Researcher: A lone tyrosine, on a helix between two aspartates, marks this site on a MoaD family protein from Eubacteriales.

The target sequence is: MRNSRSWVCKMPRGGWLGMMGLNEGKDSMVTISVVFQGNYRLLTGQGRVEIQLPQGSSVNDLIAYLADRYGGDLRDQLIDPGTGKVWSLMALAVNGKILNSVEKFSLILKTGDEVLFLPPALGG

The starting binder is a nanobody, numbered sequentially along its chain: QVQLQESGGGLVQAGGSLRLSCAASGGISSINIMAWFRQAPGKAREFAAGIRWFTGITDYEDSVKGRFTISRDNAKNTMYLQMNSLKPEDTAVYYCAADDSLYRLKDLTEDTVAYWGKGTQVTVSS

Predicted structure:
Amino acid sequence: MRNSRSWVCKMPRGGWLGMMGLNEGKDSMVTISVVFQGNYRLLTGQGRVEIQLPQGSSVNDLIAYLADRYGGDLRDQLIDPGTGKVWSLMALAVNGKILNSVEKFSLILKTGDEVLFLPPALGG
Amino acid sequence: QVQLQESGGGLVQAGGSLRLSCAASGGISSINIMAWFRQAPGKAREFAAGIRWFTGITDYEDSVKGRFTISRDNAKNTMYLQMNSLKPEDTAVYYCAADDSLYRLKDLTEDTVAYWGKGTQVTVSS
Repeated sequence: MRNSRSWVCKMPRGGWLGMMGLNEGKDSMVTISVVFQGNYRLLTGQGRVEIQLPQGSSVNDLIAYLADRYGGDLRDQLIDPGTGKVWSLMALAVNGKILNSVEKFSLILKTGDEVLFLPPALGG
Repeated sequence: QVQLQESGGGLVQAGGSLRLSCAASGGISSINIMAWFRQAPGKAREFAAGIRWFTGITDYEDSVKGRFTISRDNAKNTMYLQMNSLKPEDTAVYYCAADDSLYRLKDLTEDTVAYWGKGTQVTVSS
């Protein structure tokens, strides 16, 4: 499968900008599986999507990414427009473990993590 | 407490280029967004370019799009603004800004931003 040809020879003209020059940790991406249940599925039109984020990205970074990608209806479900922060009662699961406090959303994600967006529990 | 220090401002002729830097220090682990705002004489401080710190997603005010490029170096906790094809209307004090919110980048306003630098003057002569 792997060829001995140098990948550098296939860089597109003008597509390379200053060669990254960064080590693996800086350019490394993690792949996160995101699962949408209930109203989240309706708002995104998807039950599952794979998302790539830079290494070191947190649950909060994923939420910002999803809000940017899917637009205002999803954003309003995730982020309080009055504070610019995740709704205080937001809950989701990472690898089957519920994060029931928004302070836990600083958790750093890694490749293979599955993040499940749960419908609001009550009143929601 | 987050502290922001801009550098790289100055006088340049129209059509020229400048590169601004903003070094961040203090409690920077809580920062989600960094941005450049600019304030022309007699005007409000207005969003010019922003970046989500960890994901690298960027956005630009329309009048600078294609001419300005925001970037960051996470290892140095430093944000940059490369300004090309400068015009006299780009003359302003440029402020580094940082915030811990998840607002859309273009929705940032002077009133929503938590931390500011002291500003650096950019003057573009015709």

Modeller: All structures and outcomes here come from prediction, not measurement. Initially, the binder's CDR2 loop lies against that helix, with R52, F54 and I57 meeting target D68, D61 and Y65 respectively. Its CDR3 loop reaches target R75 and the loop from I79 to K85.

Researcher: What does Y103I+R104P do in CDR3?

Modeller: It comes out far behind the start in the prediction, with no reliable binding pose. Binder Y103 loses the hydroxyl available for hydrogen bonding to the backbone of target P81, G82 and G84. Proline removes a positive charge near target R75 but also constrains the loop, so either swap could be responsible.

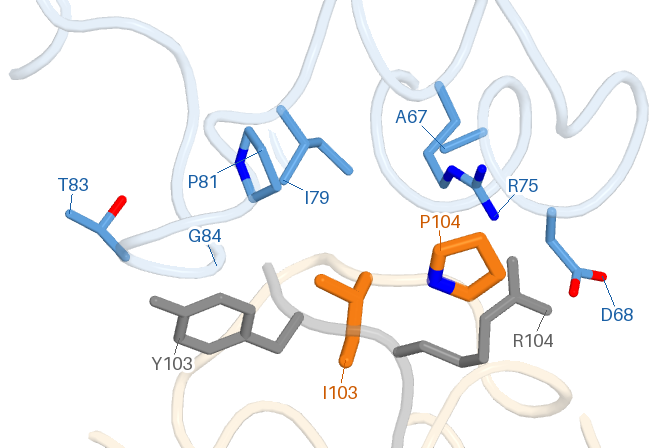
Y103I+R104P near target R75, P81, T83 and G84, with old side chains gray, new ones orange and target residues blue. These views use one predicted model apiece and draw its polar contacts as dashes; the text goes by what most predictions agree on, which may be fewer bonds.

Researcher: And S29D+F54V+I57T, across CDR1 and CDR2?

Modeller: Predicted binding is improved, making this variant the running best. In a shifted pose, V54 keeps phenylalanine's contact with target D61 and adds target S57. Binder T57 leaves target Y65 and only grazes D68, while binder R104 settles against target R75. Position 29 has no consistent contact either way. Valine may fit better, but no swap is isolated.

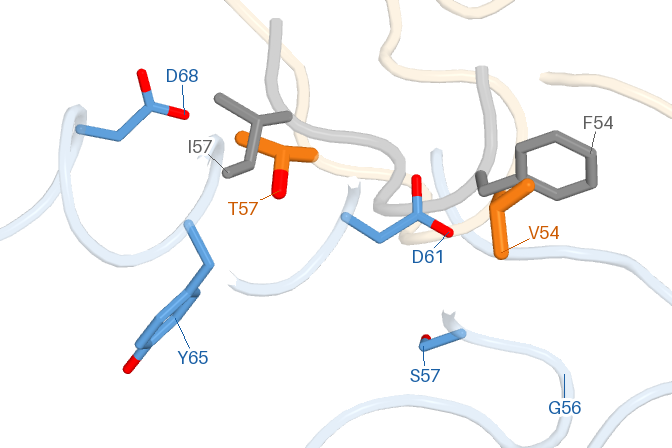
F54V+I57T with target S57, D61, Y65 and D68.

Researcher: What about R52S alone, in CDR2?

Modeller: It is predicted to impair binding severely, leaving no dependable pose. R52 rests on target A64 and forms a salt bridge with D68. Serine is short and uncharged, and losing those contacts apparently outweighs any relief from repulsion by target R75.

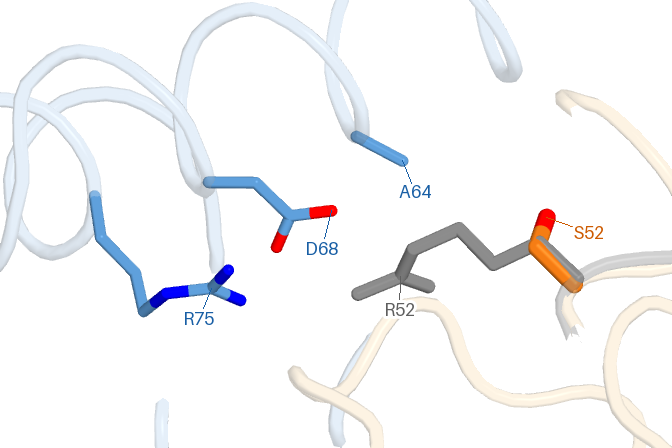
R52S laid onto the earlier pose, with target A64, D68 and R75.

Researcher: How does D100S+L102R+R104K fare in CDR3?

Modeller: It is computed to be strongly unfavorable, and the binder cannot be placed with confidence. Serine cannot replace the salt bridge from D100 to target K85. Arginine puts a charge where L102 meets the target's hydrophobic I79, and lysine alters the side chain against target R75. Any of these could contribute.

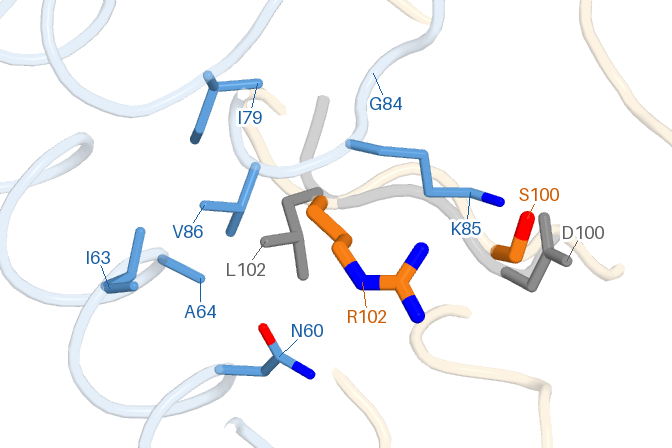
D100S+L102R laid onto the earlier pose, with target I63, I79, G84 and K85.

Researcher: What happens with V54N?

Modeller: Predicted binding is greatly reduced, and no convincing pose emerges. Valine sits against target S57 and D61. Asparagine is similar in size but polar, which suggests this spot prefers a nonpolar side chain despite its polar neighbors.

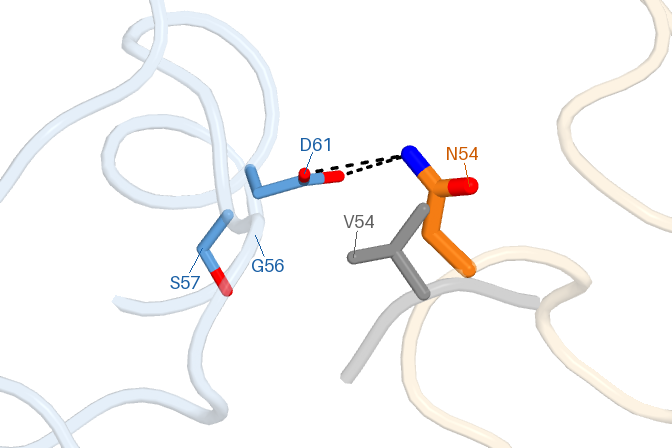
V54N beside target G56, S57 and D61.

Researcher: And I51H+R52S+T55Y, all in CDR2?

Modeller: This variant falls far behind in the prediction, without a settled pose. In the running best, I51 has no stable target contact and T55 only brushes target L53, P54 and D61. R52S is damaging enough alone, so little can be inferred about the other swaps.

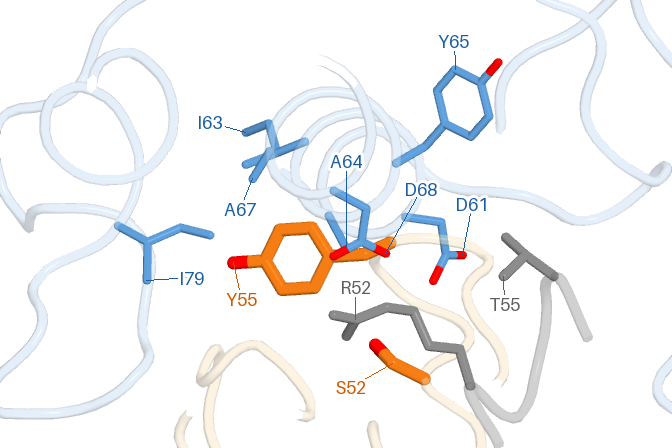
R52S+T55Y laid onto the earlier pose, with target D61, A64, Y65 and D68.

Researcher: What about G56N in CDR2 with a CDR3 swap, as G56N+D100I?

Modeller: The pair is computed to be highly unfavorable, with the pose uncertain. Isoleucine removes the charge that pairs with target K85, a plausible cause. Binder G56 makes no lasting contact, but glycine's flexibility could matter to the loop's shape.

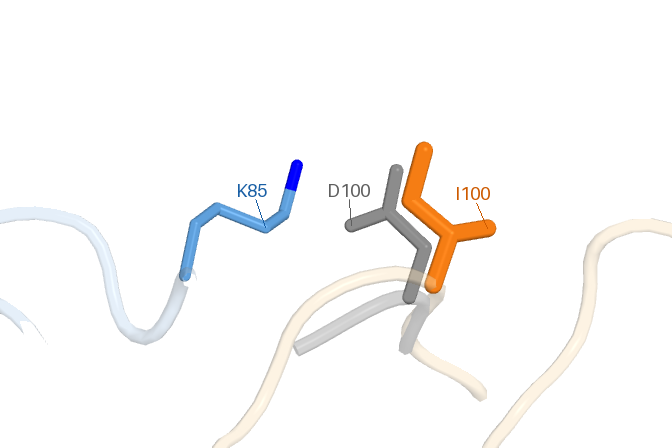
D100I laid onto the earlier pose, with target K85.

Researcher: What does T55I do?

Modeller: It is predicted to improve binding and joins the running best. Where threonine only skims the surface, isoleucine lies against target P54, D61 and Y65. The pose adjusts, and binder Y103 gains packing against target P81. A larger, nonpolar side chain probably suits the proline and tyrosine rings beside it.

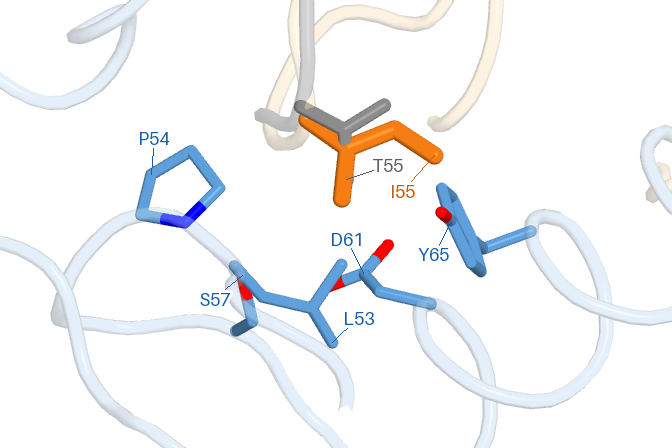
T55I with target P54, D61 and Y65, the old binder laid onto the new pose.

Researcher: How about R52K+V54S+R104D?

Modeller: Predicted binding is sharply reduced, with no trustworthy pose. Lysine keeps the charge facing target D68 but lacks arginine's broad hydrogen-bonding group, and serine makes binder position 54 polar, as asparagine does. Aspartate might attract target R75, but any such benefit fails to rescue the combination.

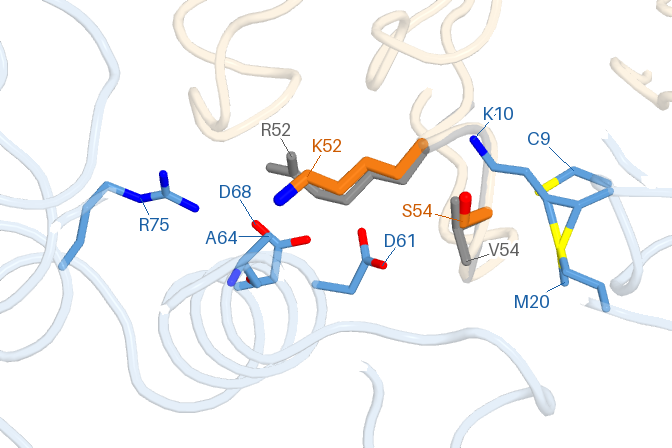
R52K+V54S laid onto the earlier pose, with target D61, A64, D68 and R75.

Researcher: And I55L+Y103R?

Modeller: This variant comes out ahead in the prediction and becomes the running best. L55 keeps target D61 and Y65 while trading P54 for A64 on the helix. R103 hydrogen bonds to the backbone of target P81, G82 and T83, where tyrosine reaches P81, G82 and G84, and it retains packing only on G84. Binder L102 also gains target N60. Arginine suits backbone carbonyls, though either swap could supply the gain.

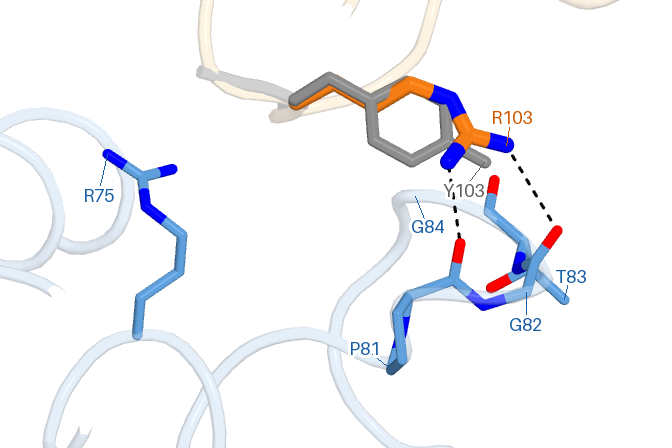
Y103R beside target P81, G82, T83 and G84.

Researcher: What comes of S101N+R103N+R104P in CDR3?

Modeller: Predicted binding is about unchanged, so the running best stays. N101 loosens serine's contact with target G84, and N103 keeps only target P81 as a partner. However, P104 rests on target R75 without charge repulsion, and the shifted pose brings binder D100 and L102 snugly against target K85. These gains may offset the losses.

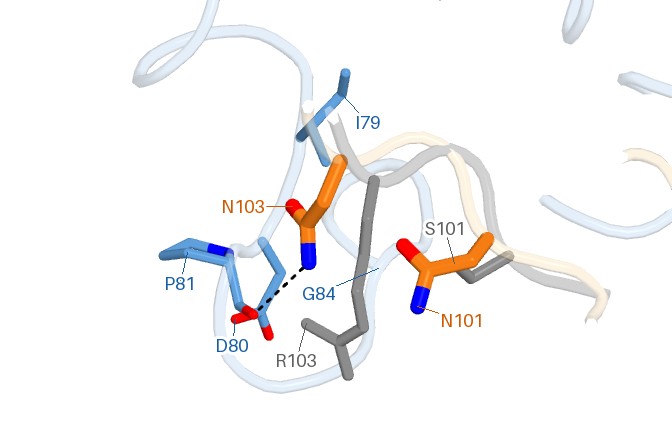
S101N+R103N with target P81 and G84, the old binder laid onto the new pose.

Researcher: And S101N by itself?

Modeller: It comes out roughly level in the prediction and is not kept. Contact with target G84 fades as the pose moves, while binder L102 picks up target K85. Serine's close fit there seems dispensable.

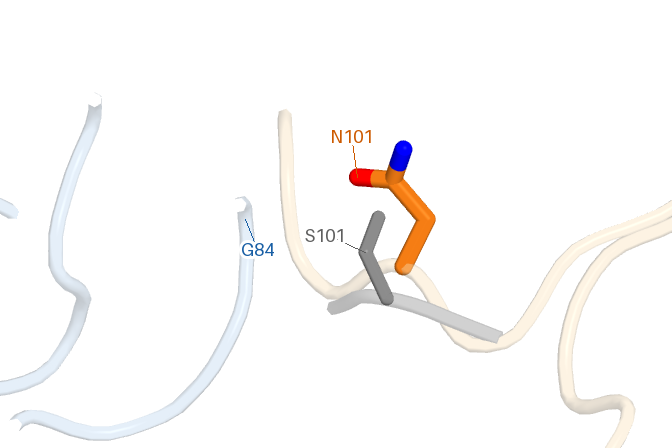
S101N with target G84, the old binder laid onto the new pose.

Researcher: What does V54G+T57H do in CDR2?

Modeller: It is computed to be unfavorable. Histidine reaches target Y65, where threonine only grazes D68, but glycine has just faint contact with target P54, S57 and D61. The pose changes and binder L102 loses target N60. Missing valine's packing is a likely cause, though not an isolated one.

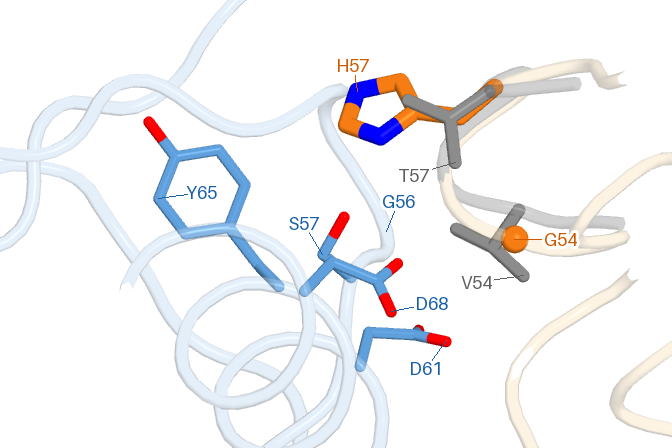
V54G+T57H with target S57, D61, Y65 and D68.

Researcher: How does L55Y+R104K fare?

Modeller: It is predicted to impair binding greatly. Tyrosine leaves target D61 but adds L53 and P54, plus hydrogen bonds to D68 and the backbone of A64 and Y65. K104 hardly reaches target R75. As the binder shifts, its R52 loses target A64, and its L102 exchanges target N60 for A64. The bulky ring may displace its neighbors, but the contacts don't clearly explain so large a drop.

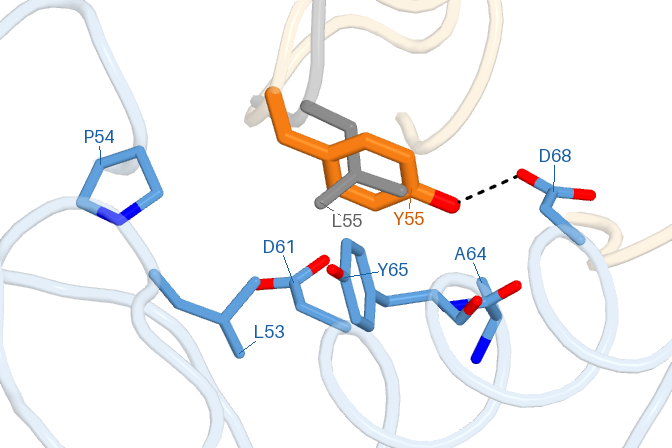
L55Y with target L53, P54, A64, Y65 and D68, the old binder laid onto the new pose.

Researcher: What about V54Y+S101Q+R103N?

Modeller: That comes out far behind in the prediction. In an altered pose, Y54 meets target R5 instead of S57 and D61, and binder L55 loses target A64. Q101 still lies on target G84, while N103 keeps only the hydrogen bond to target P81. Since R103N is tolerated in another combination, suspicion leans toward the oversized tyrosine.

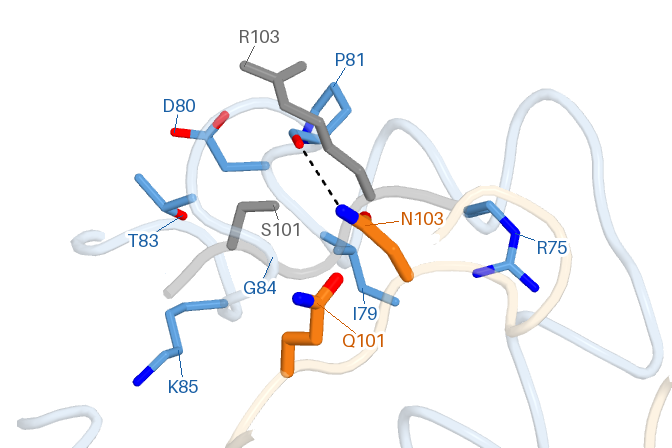
S101Q+R103N near target P81, T83 and G84.

Researcher: And R52L+V54Y?

Modeller: Predicted binding is much reduced. Leucine makes no consistent contact, forfeiting arginine's hold on target A64 and D68. Y54 touches target D61 without S57, and the repositioned R103 loses its hydrogen bond to target P81. The missing salt bridge probably matters, as with R52S, though tyrosine may add to the cost.

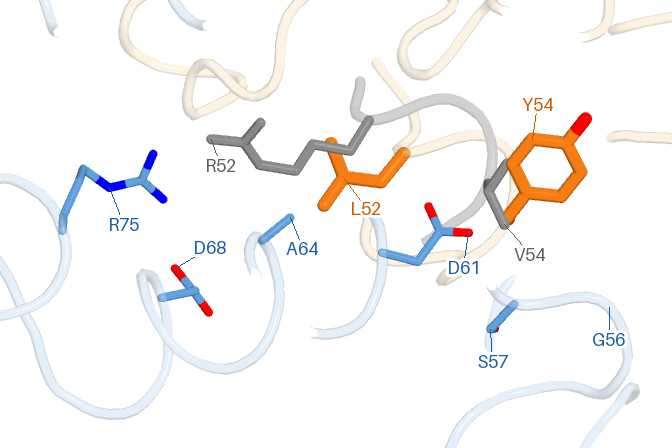
R52L+V54Y with target S57, D61, A64 and D68.

Researcher: Which design is best overall?

Modeller: The one carrying S29D+F54V+T55L+I57T+Y103R, which comes out far ahead of the start and has a confidently predicted interface.

Its sequence is: QVQLQESGGGLVQAGGSLRLSCAASGGIDSINIMAWFRQAPGKAREFAAGIRWVLGTTDYEDSVKGRFTISRDNAKNTMYLQMNSLKPEDTAVYYCAADDSLRRLKDLTEDTVAYWGKGTQVTVSS

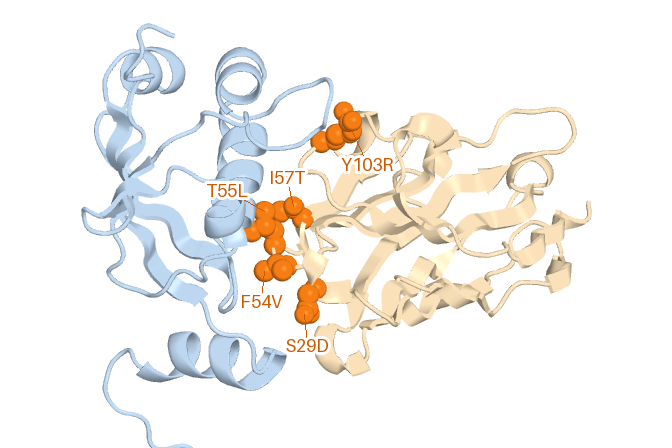
The final complex, with the target pale blue, the binder pale orange and side chains that differ from the start as orange spheres.

Researcher: So what does this target want from a binder?

Modeller: Along the helix, the predictions favor arginine at binder position 52, paired with target D68. They also favor a compact nonpolar valine at 54 against target S57 and D61, and leucine or isoleucine at 55 against target Y65.

In CDR3, the favored design keeps D100 for target K85, and L102 for target N60, I63 and I79, though neither is varied alone. Position 103 offers hydrogen bonds to the target backbone around P81, with arginine in the best design. Binder positions 101 and 104 appear more tolerant.

The predictions argue against replacing R52 or making binder position 54 polar. With less certainty, because the swaps come in combinations, they also disfavor glycine or tyrosine at 54, tyrosine at 55, losing the acid at 100, a charge at 102 and isoleucine at 103.